# Editing a nanobody against a DUF2442 domain-containing protein

The target is a DUF2442 domain-containing protein from Bacillota.

Target sequence: MNRRYLTSVTPLPDHVLQVDFVSGSQLLLDMKPYLDKIRFRPLADTRIWNSAVTNGIFVRFGDVELSHDEILSMAEQEH

Starting nanobody, numbered sequentially: DVQLQASGGGSVQAGGSLRLSCVASQNISKLIAMGWYRQVPGSQRERVALIGKSSIIIAGSVEGRFTISRDNAKNSIYLQMNNLKPEDSAVYYCRAFLSGSYWGQGTQVTVSS

Modelled complex:
């Protein structure tokens, strides 16, 4: 059984993702820098971007997955 | 902290229009996004429309009927609601995103058939 890290995610305009953690912490993650990466390029489609969901473990945008470790790594790069 | 004051709710007949306003306590040009959610009793708040610095998200159920706009000089956003339907009846909440998110007080919209 995988540990749950996330309670919810919210895709915002301009490719900003709000991530809510089980701890109660919130993060606003700017994903624009990653849209030119092959793995994340599909997120440029607003329909795929707006389909963001979480099962508590990772975030899924259609066929694109964003792991907990990737979220933390992206957040560190912004600072 | 961002304080938000929503207004403009009321009762209208189906097919009517309303315009909601939300005034922020600080410069909205610094915010990541602002927008509107709505809630029917017993349900979770659902996203209606969000406006960011350069783009907009709008729910499919209201696309073509609702328009979100922003006036930086007045630190306000607006939701123009046209061709209202009974299923649009809800409490509408303004929400702002900065380092976290902030909610305003709700304003009731009631659409009678």
């Amino acid at each position: 059984m995988n540990r749950r890290y996330l309670t919810s995610v919210t895709p915002l305009p301009d490719h900003v993702l709000q991530v809510d953690f089980v701890s109660g912490s919130q993060l606003l993650l700017d994903m624009k820098p990653y849209l030119d990466k092959i793995r994340f390029r599909p997120l440029a489609d607003t329909r795929i971007w707006n389909s963001a969901v979480t099962n508590g473990i990772f975030v899924r945008f259609g066929d694109v997955e964003l792991s907990h470790d990737e979220i933390l790594s992206m957040a560190e790069q912004e600072h | 902290d961002v304080q938000l004051q929503a207004s403009g709710g009321g009762s209208v007949q189906a097919g009517g229009s309303l315009r909601l306003s939300c005034v922020a306590s600080q410069n909205i040009s610094k915010l990541i996004a602002m927008g509107w959610y709505r809630q029917v009793p017993g349900s979770q708040r659902e996203r209606v429309a969000l406006i960011g610095k350069s783009s907009i998200i709008i729910a499919g159920s209201v696309e073509g009927r609702f328009t979100i706009s922003r006036d930086n000089a007045k630190n306000s956003i607006y939701l123009q609601m046209n061709n209202l339907k009974p299923e649009d009846s809800a409490v509408y909440y303004c929400r702002a995103f900065l380092s976290g998110s902030y909610w305003g007080q709700g304003t009731q919209v009631t659409v009678s058939s």

All structures and changes in binding described here come from prediction, not measurement.

## CDR2 and CDR3 at the target surface

The first step, I56T, alters a binder CDR2 residue with no lasting target contact. With I56T, predicted binding comes out about equal to that of the starting design, which remains the best design so far. Threonine also stays clear of the target, which probably explains the indifference.

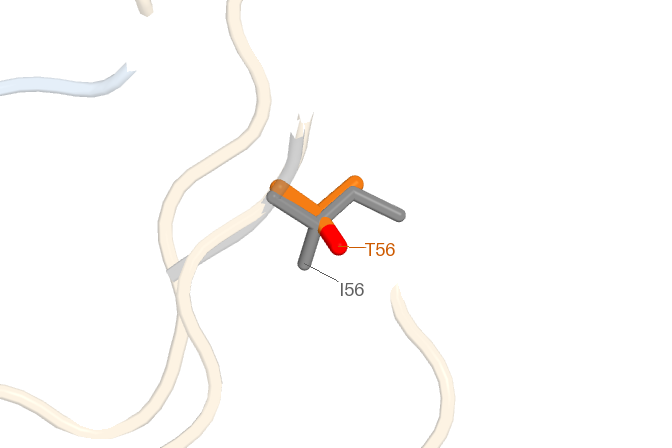
I56T, with no target residue near enough to draw; close-ups show old side chains in gray, new ones in orange and target residues in blue. Here and below, any dashes link polar atoms that lie close in one sampled model; only those that persist from model to model count as bonds in the text.

G52F places an aromatic ring on a CDR2 glycine that grazes target P13 and D14. The prediction is a poorer binder than the best design so far, and the edit is dropped. The variant cannot be placed reliably on the target, perhaps because the rigid ring fits badly there.

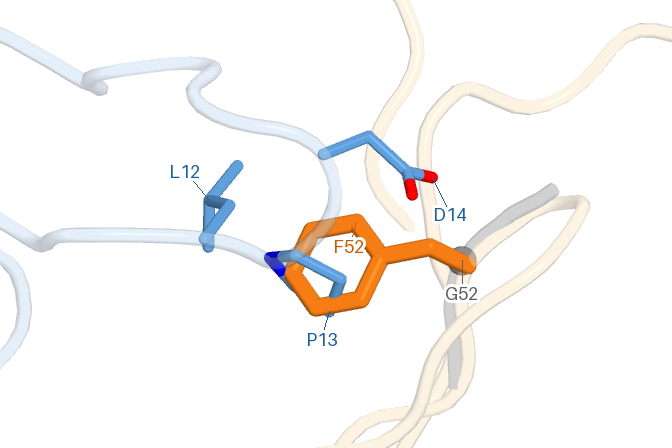
G52F laid onto the earlier pose, beside target L12, P13 and D14.

The next step combines L98K, G100L and S101G in CDR3, where the old residues lightly touch the target: L98 at L28, G100 at Q26, and S101 at Q18 and Q26. After these edits, predicted affinity is lower, and none is kept. The binding geometry becomes uncertain, and this step alone cannot assign the loss to any one edit.

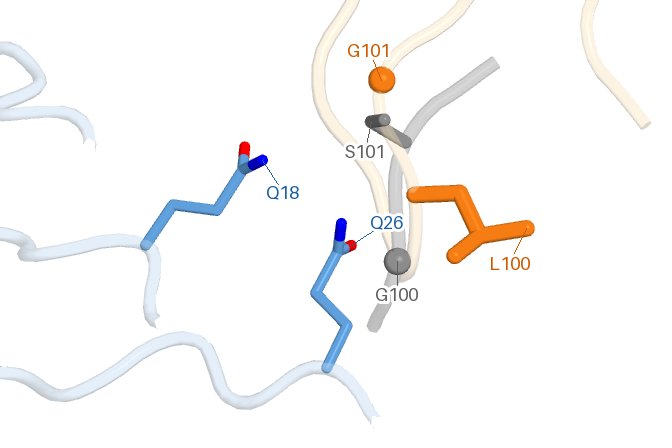
G100L and S101G near target Q18 and Q26.

S101G alone removes the serine side chain that brushes target Q18 and Q26. With this edit, computed binding roughly matches the best design so far, so serine stays. Glycine keeps the same faint contacts, suggesting that the hydroxyl adds little and that S101G by itself does not explain the preceding loss.

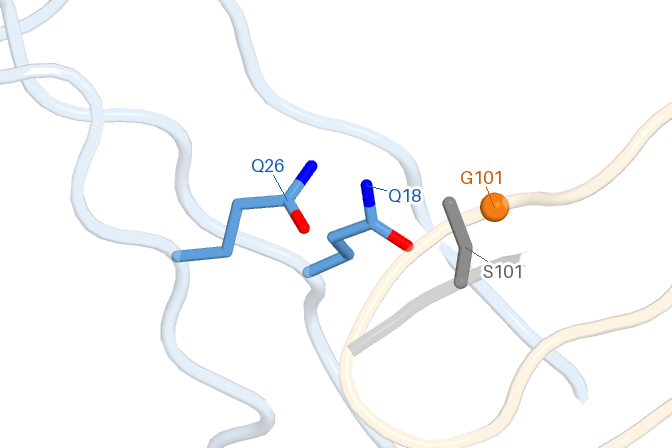
S101G beside target Q18 and Q26.

L98T puts a smaller, polar residue in place of a leucine that just reaches target L28. The variant is predicted to be on par with the best design so far and is not adopted. Threonine touches L28 just as lightly, so leucine's hydrophobic bulk appears dispensable.

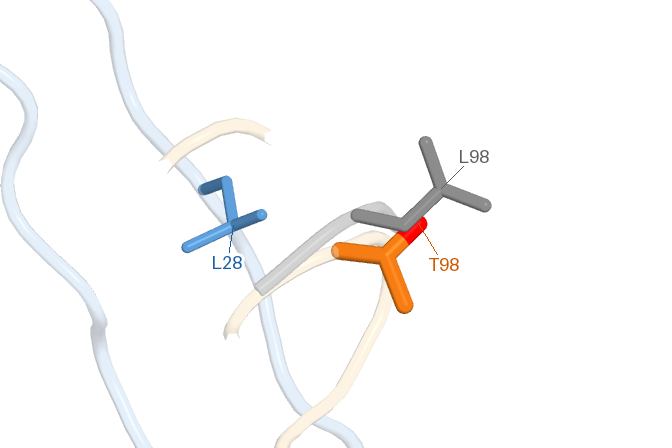
L98T next to target L28.

In CDR2, L50F enlarges a leucine that rests against target P13. After L50F, expected affinity is far lower, and leucine is retained. No dependable arrangement of the complex emerges; the space beside the proline may be too tight for an aromatic ring.

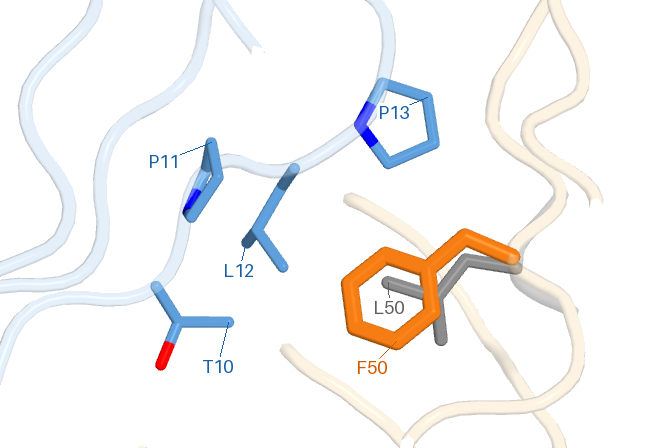
L50F laid onto the earlier pose, with target T10, P11, L12 and P13.

S99I replaces a CDR3 serine in slight contact with target Q26 and L28. With S99I, modelled binding comes out far weaker than for the best design so far, and the edit is discarded. The new contacts are unresolved, but a bulky, β-branched side chain could keep the loop from approaching this target strand.

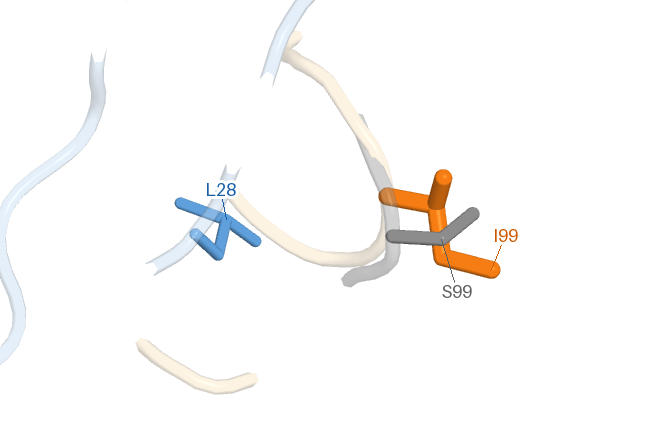
S99I next to target L28.

G52F, S55Y and S101Q then come together. Binder G52 skims target P13 and D14, S55 hydrogen-bonds to the backbone and side chain of D14, and S101 brushes Q18 and Q26. The combination is predicted to be a poorer binder and is set aside. Its placement is unclear. G52F is unfavorable alone, so any cost of disturbing the S55 hydrogen bonds remains conjecture.

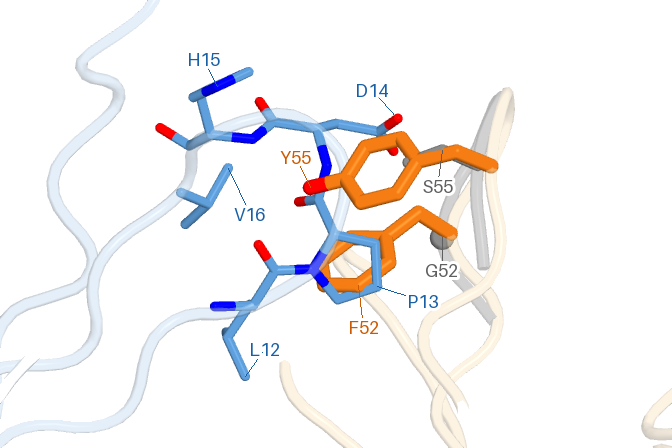
S55Y and G52F laid onto the earlier pose, along target L12 to V16.

G100W puts the largest side chain on a CDR3 glycine that grazes target Q26. After G100W, computed affinity is lower, so glycine remains. With no trustworthy geometry to inspect, crowding by the indole ring and reduced loop flexibility are both plausible causes.

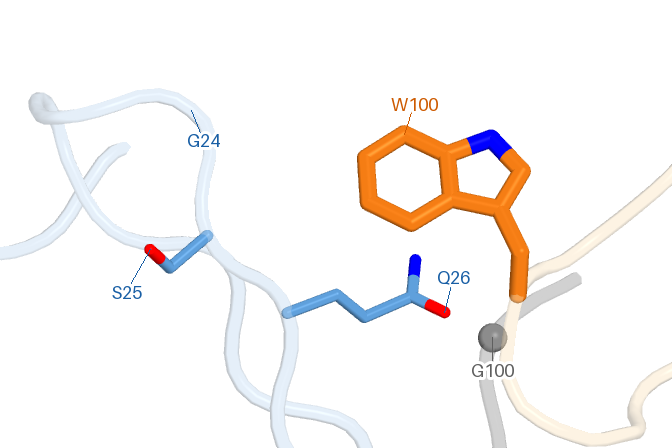
G100W near target G24, S25 and Q26.

L50W, L98G and G100Y change the leucine lying against target P13 and the residues that lightly meet target L28 and Q26. With these edits, predicted binding comes out weaker than for the best design so far, and all are dropped. The complex is poorly defined. The loss echoes earlier aromatic edits at binder positions 50 and 100, although the contributions cannot be separated.

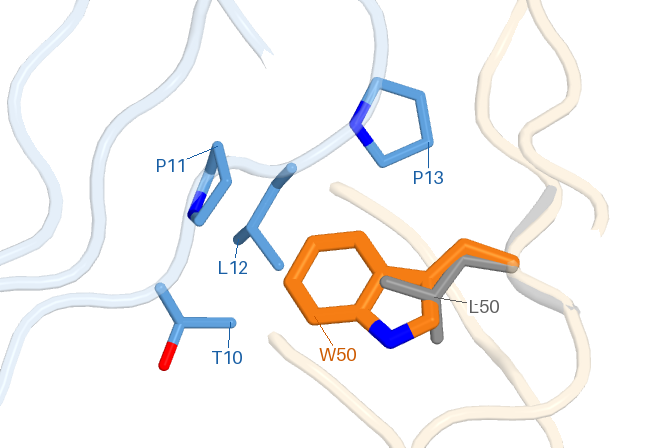
L50W laid onto the earlier pose, with target T10 to P13.

## Around target L12, P13 and D14

L50V shortens the binder leucine that sits against target P13. The modelled result is likely on par with the best design so far, and leucine stays. Valine preserves the proline contact, suggesting that this site accepts modest aliphatic side chains more readily than aromatic ones.

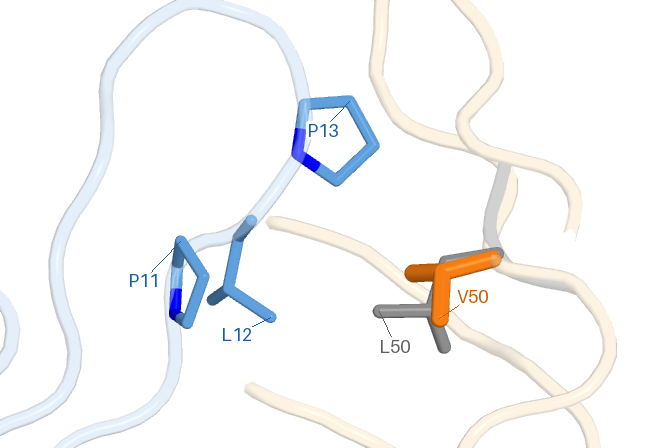
L50V beside target P11, L12 and P13.

G52K introduces a long, positively charged side chain where glycine skims target P13 and D14. After G52K, predicted affinity is far lower, and the edit is rejected. No reliable complex supports a salt bridge to D14. The cost of partly burying a charge against the proline may outweigh any attraction to the aspartate.

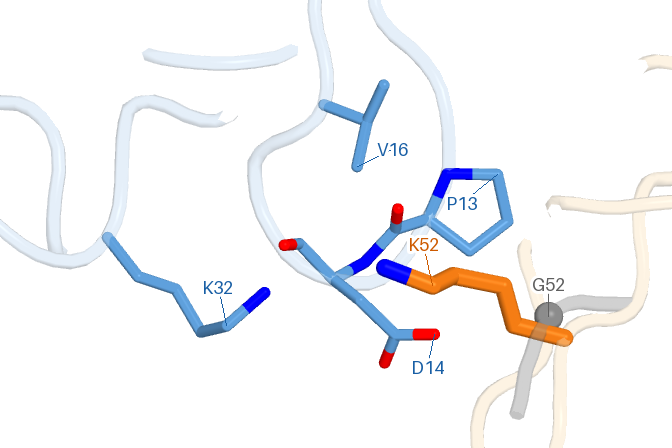
G52K laid onto the earlier pose, with target P13, D14, V16 and K32.

F97T removes a CDR3 ring that presses against target L12 and Q18. With F97T, computed binding comes out weaker than for the best design so far, so phenylalanine is kept. The variant's position is uncertain, but threonine is probably too small and polar to cover the same surface.

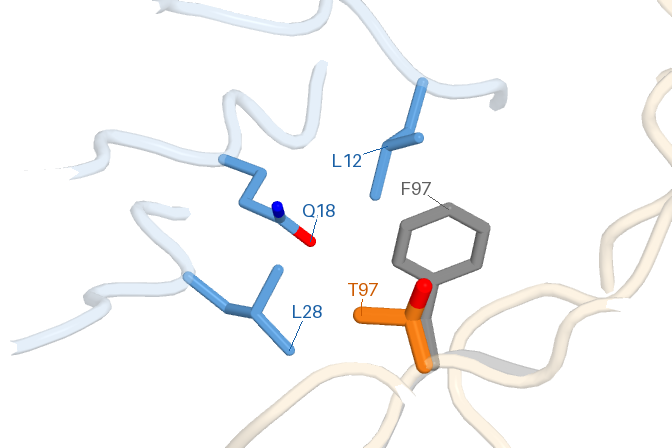
F97T laid onto the earlier pose, with target L12, Q18 and L28.

The next step joins K30R, G52L and G100L. Binder K30, in CDR1, has no persistent target contact, while G52 grazes target P13 and D14, and G100 grazes Q26. The prediction is a far better binder, which becomes the best design so far with all three edits carried forward.

L52 now nestles against target P13 and D14, whereas R30 and L100 make no stable contact. The binder also shifts. Its framework residue R47 trades a hydrogen bond to the target P11 backbone for one to Q18, its S55 settles against P13, and its R95 hydrogen-bonds to Q26. Binder L50 leaves target P13, and the K53 backbone loses its bond to D14.

Leucine, more adaptable than phenylalanine and uncharged unlike lysine, may suit the proline's nonpolar ring. No variant isolates G52L, however, so the gain belongs to the combination.

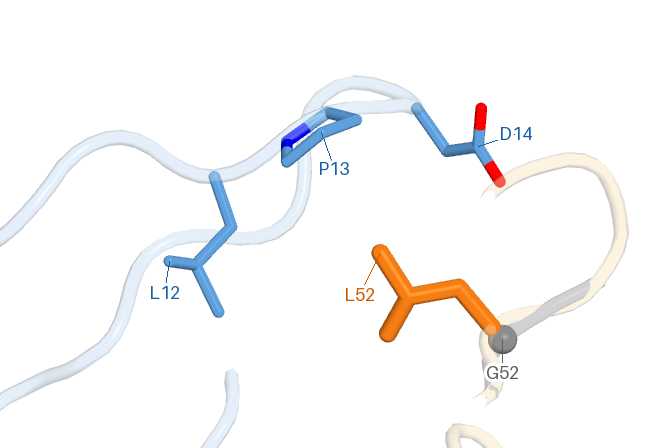
G52L beside target L12, P13 and D14, with the old binder laid onto the new pose.

## The CDR loops and the target surface around L28

I56T is tried again in this new background, where I56 still lacks a lasting target contact. After I56T, expected affinity is about the same, and isoleucine stays. Threonine likewise finds no partner, consistent with a position outside the interface in either pose.

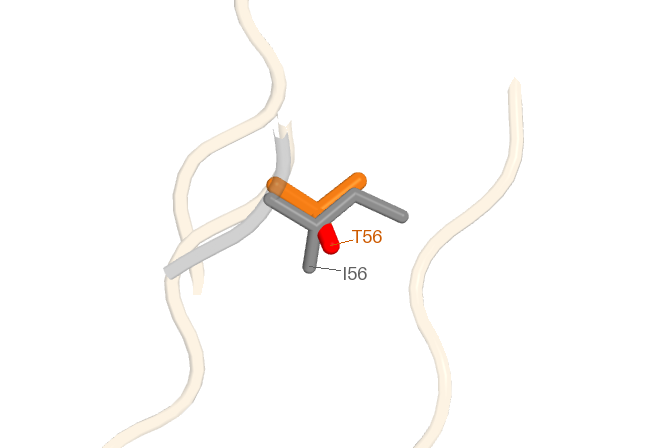
I56T, with no target residue close enough to be shown.

S101G also returns, now at a serine with no consistent target contact. With S101G, predicted binding comes out stronger, and this variant becomes the best design so far. Binder G101 forms a backbone-to-backbone hydrogen bond with target Q26, while binder S99 forms another with L28 and rests against A75 in a target helix. Glycine's flexibility may let CDR3 align with the target strand. Since the same edit is neutral in the starting design, its benefit seems to depend on the shifted pose or the neighboring L100.

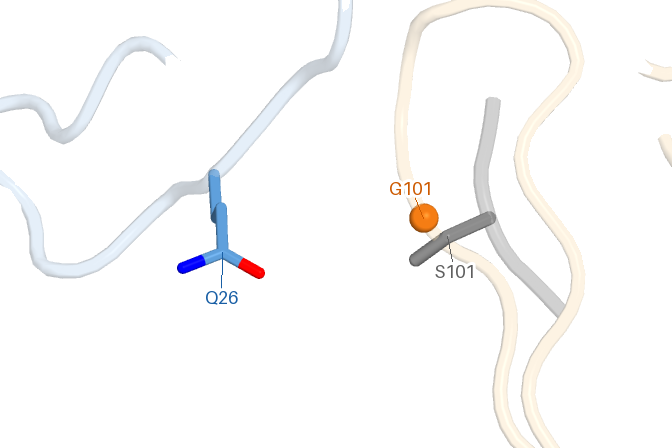
S101G beside target Q26.

In CDR1, I32Q puts a polar amide in place of an isoleucine lying against target V16, L28, L29, D30 and E78. The variant is predicted to be a poorer binder than the best design so far and is not kept. Binder Q32 and S99 both hydrogen-bond to target E78, but the isoleucine's packing disappears and binder L52 loses its packing against D14. The new bonds, which compete with water, probably cannot repay the lost hydrophobic burial.

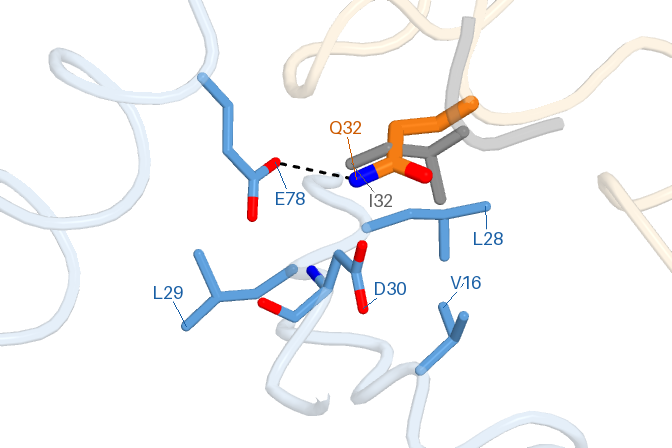
I32Q among target V16, L28, L29, D30 and E78.

## The interface as a whole

The overall best design carries K30R, G52L, G100L and S101G. It is predicted to bind far better than the starting nanobody, with a confidently modelled interface.

Final sequence: DVQLQASGGGSVQAGGSLRLSCVASQNISRLIAMGWYRQVPGSQRERVALILKSSIIIAGSVEGRFTISRDNAKNSIYLQMNNLKPEDSAVYYCRAFLSLGYWGQGTQVTVSS

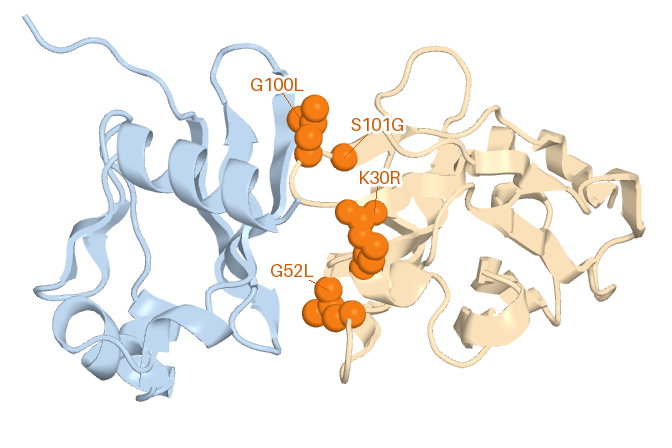
The final complex, with the target pale blue, the binder pale orange and side chains that differ from the start as orange spheres.

The predictions favor a binder that covers two neighboring target regions. At target L12, P13 and D14, they favor aliphatic packing from binder L52 and I57, alongside the small hydroxyl residues S54 and S55, which hydrogen-bond to D14. Around target Q26 and L28, they favor hydrophobic I32 and aromatic F97 on the binder, with a small residue at 99 and glycine at 101 for backbone pairing. Binder R47 and R95 add hydrogen bonds to target Q18 and Q26. The roles of these arginines and of S54, S55 and I57 rest on modelled contacts, since none is edited alone.

The predictions disfavor aromatic residues at binder positions 50, 52 and 100, lysine at 52, isoleucine at 99 and threonine at 97, all examined in the starting background, as well as exchanging the packing of I32 for polar contacts. Threonine at 56 or 98 and valine at 50 make little difference where tried. Overall, the target is predicted to prefer well-fitted nonpolar side chains and a close backbone approach to sheer bulk.